Side-chain variants of a nanobody against the copper chaperone PCu(A)C

The target is PCu(A)C, a copper chaperone from Alphaproteobacteria. Its sequence is: MMRWMMTLLAGLLTAVAADAHEAAGQHGGRTTDVGAYHVELVAKGETVDLFVTNAKQEPVSAGGFKGAAILVLGGKATRIPLAPAEGNRLSGTAPMALGERPKGAVQLTGPDGATANGKLH

The starting nanobody is: QLQLVESGGGLVQPGGSLRLSCEASGFISSLSEDYWYRQAPGKQRELVAFILKGGFTDYADSVKGRFTISRDNAKNTVYLQMNSLRPEDTAIYYCAKVIERRGKSYTYWGKGTPVTVSS

Here is the predicted structure of the unmutated complex.
């Protein structure tokens, strides 16, 4: 007597997580470490934004921080002060639109007054 | 008022060394950023090296491995040690200091010290 055994092949999905780490890069900027923090610098036109995360890559409130971007533009170091804005963002204005990825550094001074720097490529 | 005076320039043979000094006088903040620039005849002033608050340093590609910036806060002096000098390093060298006060940044420049590298 013929018996058709129906095997339910549960699709065991090898789920490759493709999303949480993408959120860490969602601003499309350059990342570097600055002391105990991870930062992402984003230039949009003349606006320079710095997003701050902790060692767990969780957003850190920008209140109490001071920042600067020191960008080499046309062979000159240009200091762009970055002040706290909403959330984990510090923001400042460049003297010109930043179309390329200028070399330089990011400086961050935390609420405790400690200052650290990170290199930008 | 803050004044910067460079010294240590001069004539040197290729392969030689010079140490430039930039001494600050007047009101000094220990929280400063310090820069060395140079300007060769017929060229724009270009960044050579800098040292940030907290001690981070960086250099123009043309001088990496040959030049070293340092700072002695007790003497209010910034140095540029220049080794393995080449004729293309011939320029007037300027120091600049950026000081932050009450959230504003102020830039001060020295008068420059000439460096000539030739046989």
């Amino acid at each position: 007597m013929m018996r058709w055994m129906m095997t339910l092949l549960a699709g065991l999905l090898t789920a490759v997580a493709a999303d949480a780490h993408e959120a860490a890069g969602q601003h499309g900027g350059r990342t570097t470490d600055v002391g105990a923090y991870h930062v992402e610098l984003v230039a949009k036109g003349e606006t320079v934004d710095l997003f701050v995360t902790n060692a767990k890559q969780e957003p850190v409130s920008a209140g109490g921080f001071k920042g600067a971007a020191i960008l080499v533009l046309g062979g000159k170091a240009t200091r762009i002060p970055l002040a706290p804005a909403e959330g984990n963002r510090l923001s400042g204005t460049a003297p010109m639109a930043l179309g390329e990825r200028p070399k330089g550094a990011v400086q961050l001074t935390g609420p405790d007054g400690a200052t650290a720097n990170g290199k930008l490529h | 008022q803050l004044q910067l005076v460079e010294s240590g320039g001069g004539l040197v043979q290729p392969g030689g060394s010079l140490r430039l000094s930039c001494e600050a006088s007047g009101f000094i903040s220990s929280l400063s950023e310090d820069y060395w620039y140079r300007q060769a005849p017929g060229k724009q002033r270009e960044l050579v090296a800098f040292i940030l608050k907290g001690g981070f340093t960086d250099y123009a590609d043309s001088v990496k491995g040959r030049f070293t910036i340092s700072r002695d806060n007790a003497k209010n002096t910034v140095y540029l040690q220049m080794n393995s000098l080449r004729p293309e390093d011939t320029a007037i060298y300027y120091c600049a200091k950026v000081i932050e006060r009450r959230g504003k940044s102020y830039t001060y420049w020295g008068k420059g010290t000439p460096v000539t590298v030739s046989s």

The site lies mostly on β-strands, where target Ile70, Val72, Ala77 and Ala105 offer a nonpolar surface alongside polar Gln107 and Asn117 and basic Arg79 and Lys119. Loops add Gly75, Lys103 and Gly104. Numbering is sequential along each chain and follows no antibody scheme. All structures and outcomes are computed, and none has been tested by experiment.

The first variant is Phe56→Trp + Glu100→Thr. Binder Phe56, in CDR2, rests against target Ala105, Asn117 and Lys119, while Glu100, in CDR3, forms a salt bridge with target Lys66. The variant ranks far lower than the start and yields no reliable model of the complex. The bulkier ring, the lost charge or both may be responsible.

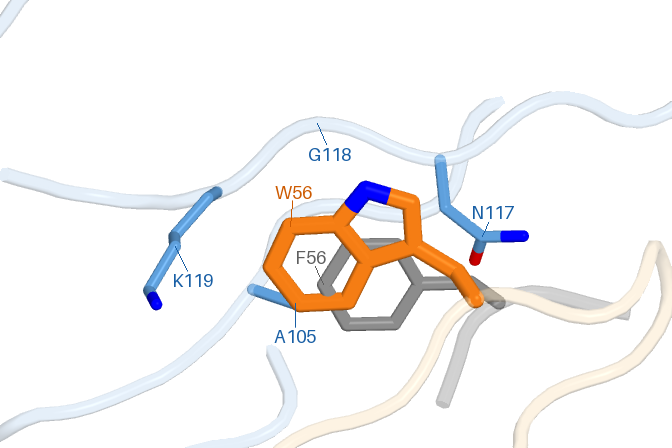
Phe56→Trp near target Ala105, Asn117 and Lys119, with the old side chain gray, the new one orange and target residues blue. These views use one predicted model apiece and draw its polar contacts as dashes; some don't hold up in repeat predictions, and the text doesn't count them.

Phe56→Val replaces the same ring with a small branched side chain. Predicted affinity falls sharply. Valine still meets target Asn117 and Lys119 but no longer reaches Ala105. Binder Thr57 and Tyr59 gain backbone hydrogen bonds to the target while Lys53 loses one, suggesting that CDR2 resettles without making up for the missing ring in this background.

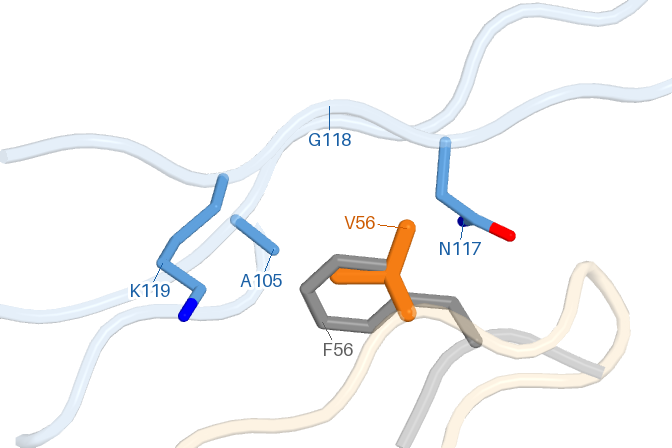
Phe56→Val beside target Ala105, Asn117, Gly118 and Lys119.

Asp58→Tyr + Ser105→Leu alters a CDR2 aspartate paired with target Lys119 and a CDR3 serine that only grazes target Arg79. This variant outperforms the start in silico and becomes the working design. Tyr58 lies against target Val72, Lys103 and Gly104, Leu105 lies along Arg79, and binder Phe50 now meets target Ile70 and Ala77. Broader nonpolar contact probably outweighs the lost salt bridge, though the share of each edit is unknown.

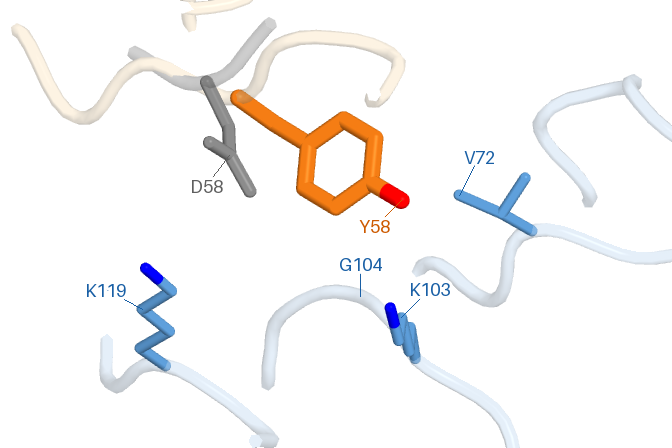
Asp58→Tyr with target Val72, Lys103, Gly104 and Lys119.

In Tyr35→Phe + Tyr58→Gln, the edits fall on a CDR1 ring touching target Ala77 and on the new ring over Val72, Lys103 and Gly104. The pair is predicted to be deleterious. Phe35 keeps its contact, but Gln58 retains only Gly104, and binder Phe50 parts from Ala77. The contacts point toward position 58, although a role for the Tyr35 hydroxyl is not excluded.

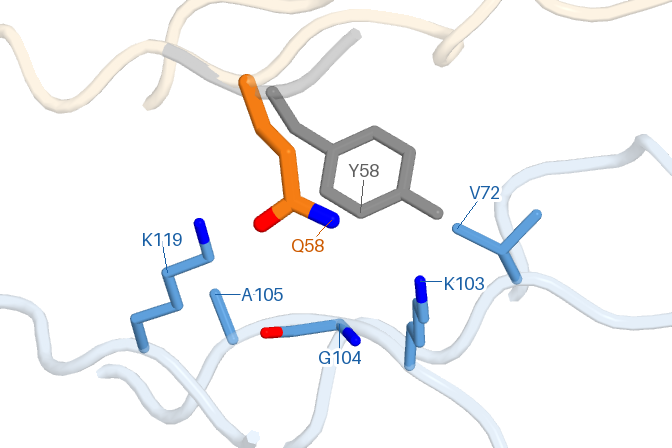
Tyr58→Gln among target Val72, Lys103, Gly104, Ala105 and Lys119.

Lys53→Leu + Tyr58→Gln combines the same ring replacement with an edit at CDR2 Lys53, whose backbone hydrogen-bonds to target Asn117. It ranks lower than the working design. Leu53 preserves that bond and adds contact with target Thr115, yet the losses at Gln58 and Phe50 recur. The shared glutamine is the likelier cause.

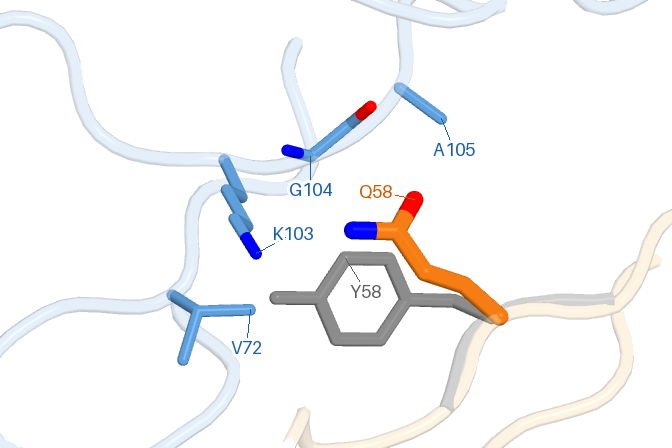
Tyr58→Gln facing target Val72, Lys103, Gly104 and Ala105.

Phe56→Lys + Leu105→Gln puts polar side chains in place of the ring spanning target Ala105 and Asn117 through Lys119 and the leucine on Arg79. The edits are predicted to diminish binding greatly, and the nanobody cannot be placed with confidence. A lysine near target Lys119 may be repelled, and both edits give up nonpolar surface.

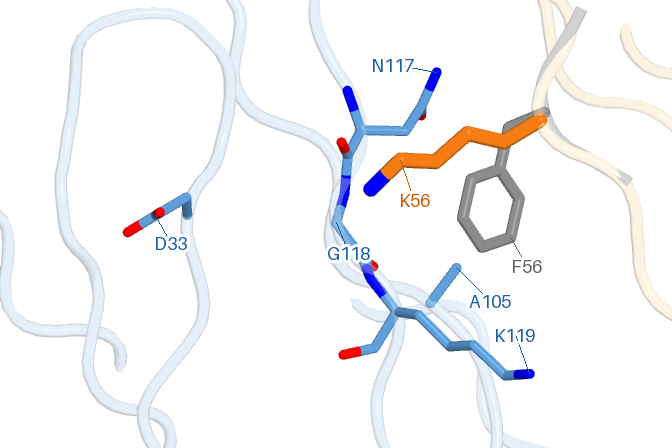
Phe56→Lys, overlaid on the working design's pose, near target Ala105, Asn117 and Lys119.

Glu33→Tyr changes a CDR1 glutamate that lies against target Arg79 and forms a salt bridge with it. The variant underperforms by a wide margin in silico. Tyr33 touches target Ala77 and Arg79 and hydrogen-bonds to the Ala77 backbone, but the charge pair is gone, as is the bond from binder Lys53 to target Asn117. Added packing appears to be a poor substitute for a negative charge here.

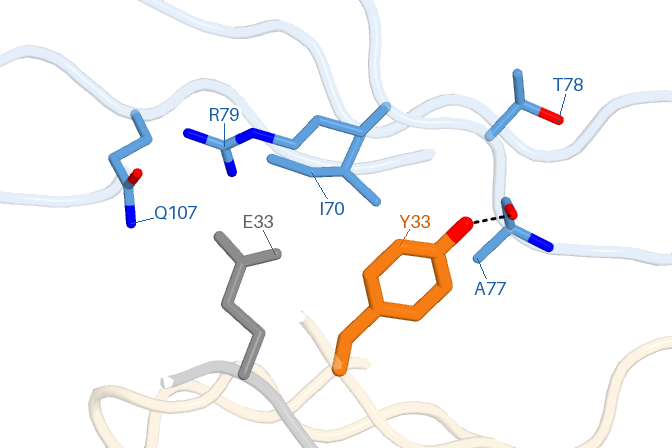
Glu33→Tyr with target Ile70, Ala77, Arg79 and Gln107.

Leu52→Ser + Phe56→Leu shrinks two CDR2 residues that both contact target Asn117, with Phe56 also covering Ala105, Gly118 and Lys119. Predicted affinity falls steeply. No dependable pose emerges, perhaps because trimming both side chains leaves too little surface against the strand.

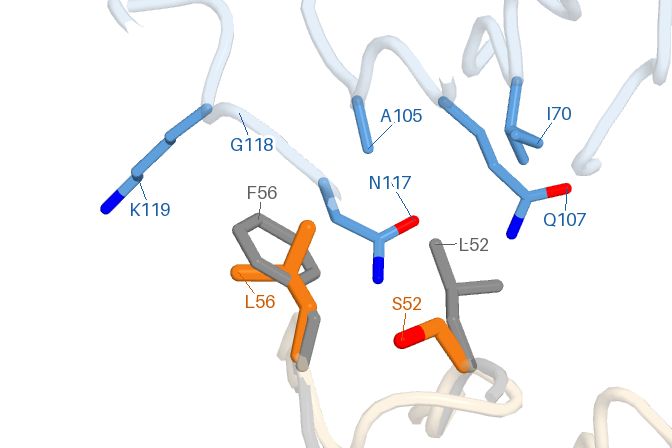
Leu52→Ser + Phe56→Leu, overlaid on the working design's pose, near target Ile70, Ala105, Asn117 and Lys119.

Ser32→Asn concerns a CDR1 residue with no consistent target contact. The edit is predicted to be beneficial and joins the working design. Asn32 makes no lasting contact either, so the contacts do not explain the gain.

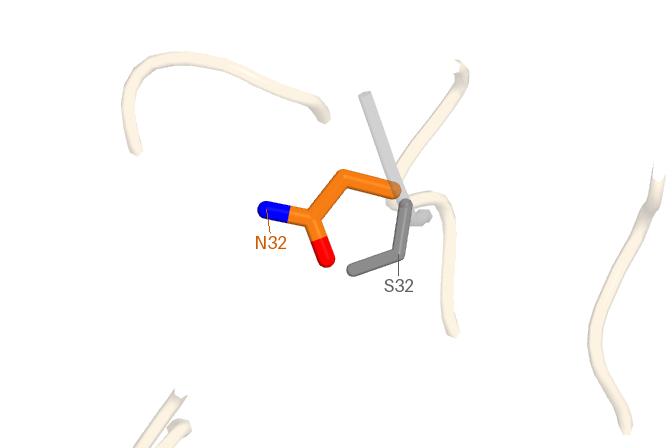
Ser32→Asn, with no target residue close enough to be drawn.

Leu52→Arg + Leu105→Thr replaces two leucines, the first now touching target Ile70 and Asn117 and the second Arg79 and Pro81. This variant ranks far lower, with no trustworthy arrangement of the two proteins. Arginine may be ill suited to a nonpolar patch on an already basic face, but its effect cannot be separated from that of the threonine.

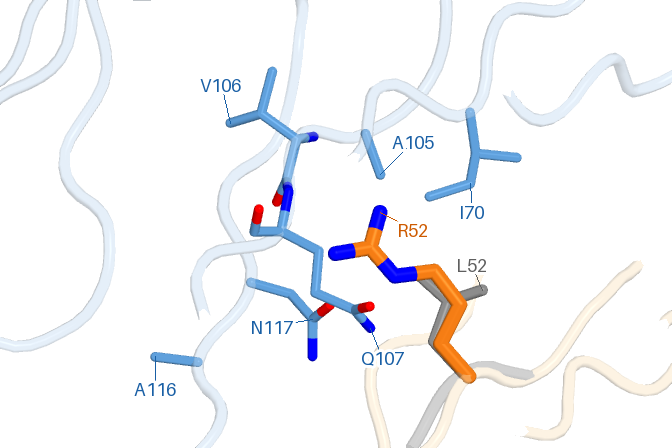
Leu52→Arg, overlaid on the working design's pose, near target Ile70, Ala105, Gln107 and Asn117.

Lys53→Leu, now alone, revisits the residue whose backbone bonds to target Asn117. It is predicted to be neutral and is not carried forward. Leu53 adds contact with target Thr115, while binder Glu33 loses its packing against Arg79. The backbone bond persists, which probably explains the tolerance and further implicates Gln58 in the earlier pairing.

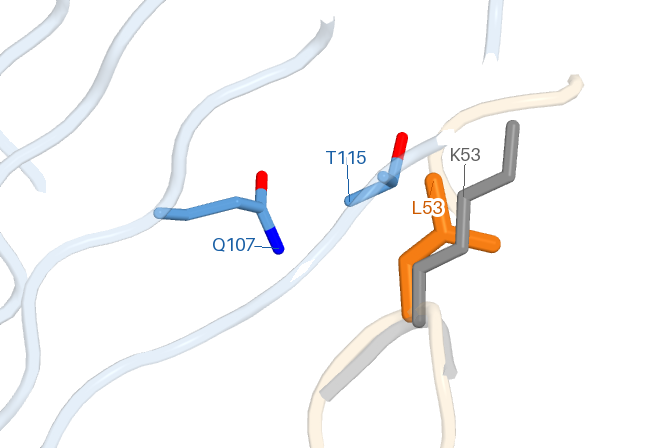
Lys53→Leu beside target Gln107 and Thr115.

Tyr58→Val shortens the side chain covering target Val72, Lys103 and Gly104. Predicted affinity falls. Valine only brushes target Gly104 and Ala105, suggesting that this position needs reach as well as nonpolar character.

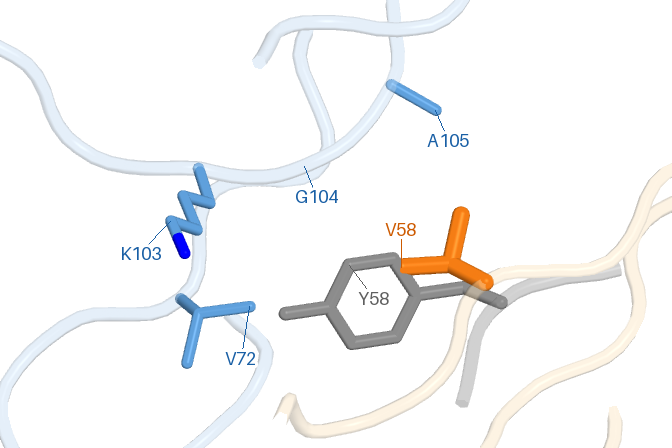
Tyr58→Val with target Val72, Lys103, Gly104 and Ala105.

Phe56→Val again removes the ring from target Ala105, Asn117, Gly118 and Lys119, this time with binder Asn32, Tyr58 and Leu105 present. Here it is predicted to boost binding, and it enters the working design. Val56 keeps all those partners except Ala105. Binder Glu33 gains a hydrogen bond to target Gln107, Thr57 a backbone bond to Lys119, and Phe50 contact with Gly104. In exchange, packing lapses between Glu33 and Arg79, Phe50 and Ala77, and Tyr58 and Gly104. Since the same edit ranks far lower in the starting design, its effect depends on context. Nearby Tyr58 may anchor CDR2 well enough for a smaller residue to settle favorably.

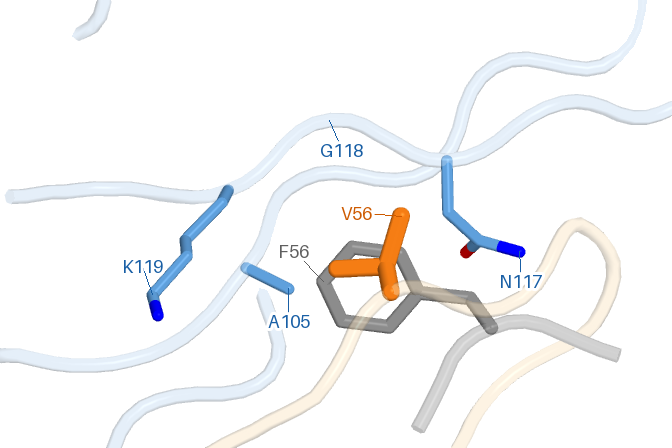
Phe56→Val in the later background, beside target Ala105, Asn117, Gly118 and Lys119.

Phe50→Thr exchanges a CDR2 ring seated on target Ile70, Gly104 and Ala105 for a small polar side chain. The edit is predicted to be strongly deleterious and leaves the bound orientation uncertain. Threonine probably cannot fill this nonpolar part of the interface.

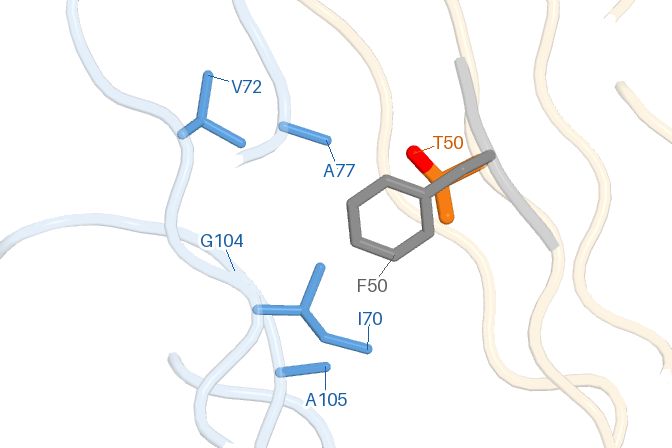
Phe50→Thr, overlaid on the working design's pose, among target Ile70, Val72, Ala77, Gly104 and Ala105.

Tyr58→Phe takes the hydroxyl off the ring that meets target Val72 and Lys103. The variant ranks about the same, and Tyr58 stays. Phenylalanine keeps both contacts, although binder Thr57 loses its bond to target Lys119. The ring thus seems to matter more than the hydroxyl.

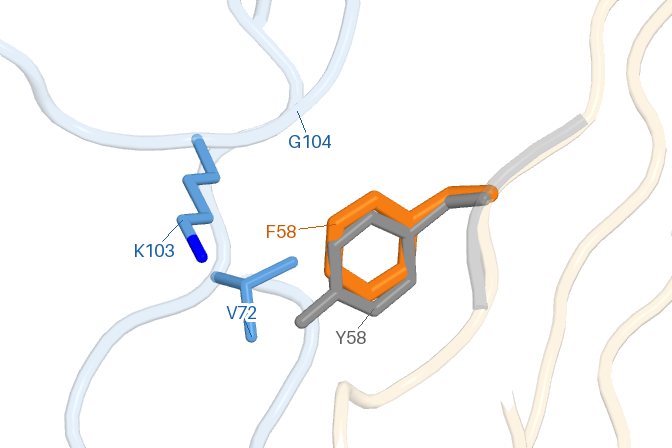
Tyr58→Phe with target Val72, Lys103 and Gly104.

Leu31→Phe + Tyr58→Arg changes a CDR1 leucine in marginal contact with target Arg79 and Gln107, together with the ring on Val72 and Lys103. It underperforms severely in silico and gives no convincing complex. Repulsion of Arg58 by target Lys103 and Lys119 is plausible, but the added bulk at position 31 could also contribute.

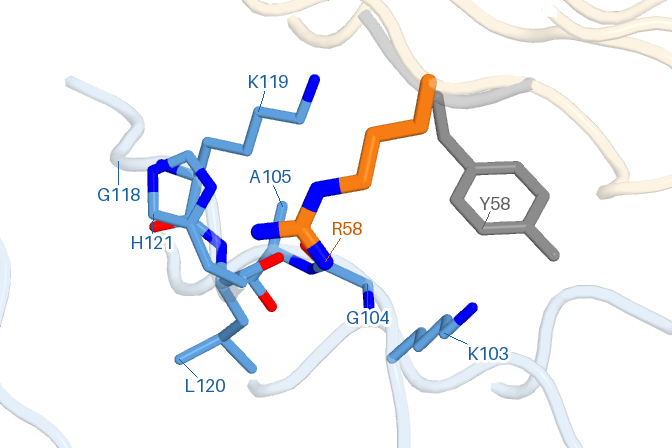
Tyr58→Arg, overlaid on the working design's pose, near target Lys103, Gly104, Ala105 and Lys119.

The best design overall carries Ser32→Asn + Phe56→Val + Asp58→Tyr + Ser105→Leu. It ranks far higher than the start, and its interface is predicted with confidence. Its sequence is: QLQLVESGGGLVQPGGSLRLSCEASGFISSLNEDYWYRQAPGKQRELVAFILKGGVTYYADSVKGRFTISRDNAKNTVYLQMNSLRPEDTAIYYCAKVIERRGKLYTYWGKGTPVTVSS

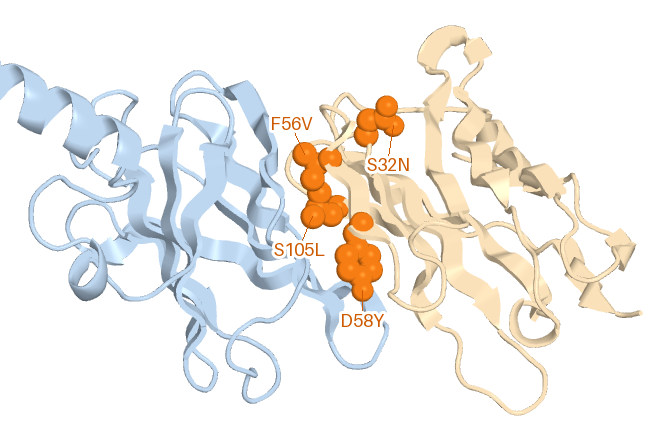
The final complex, with the target pale blue, the binder pale orange and the side chains that differ from the start as orange spheres.

For this target, the predictions favor a nonpolar CDR2 surface flanked by acidic residues. On the binder, that means an aromatic ring at 50 over target Ile70 and Ala105, tyrosine or phenylalanine at 58 against Val72 and Lys103, and glutamate at 33 opposite Arg79. Leucines at 52 and 105 also appear useful, though both are varied only in paired edits. Asparagine is preferred to serine at 32 for unclear reasons, valine is preferred at 56 only in the background of the other retained edits, and 53 accepts lysine or leucine. Binder Tyr35 and framework Tyr37 and Leu47 meet the region around target Ala77, and framework Asp61 pairs with Lys103, but the framework positions are untested. The predictions disfavor losing the rings at 50 or 58 or the charge at 33 and, on the weaker evidence of paired edits, placing positive charge at 52, 56 or 58.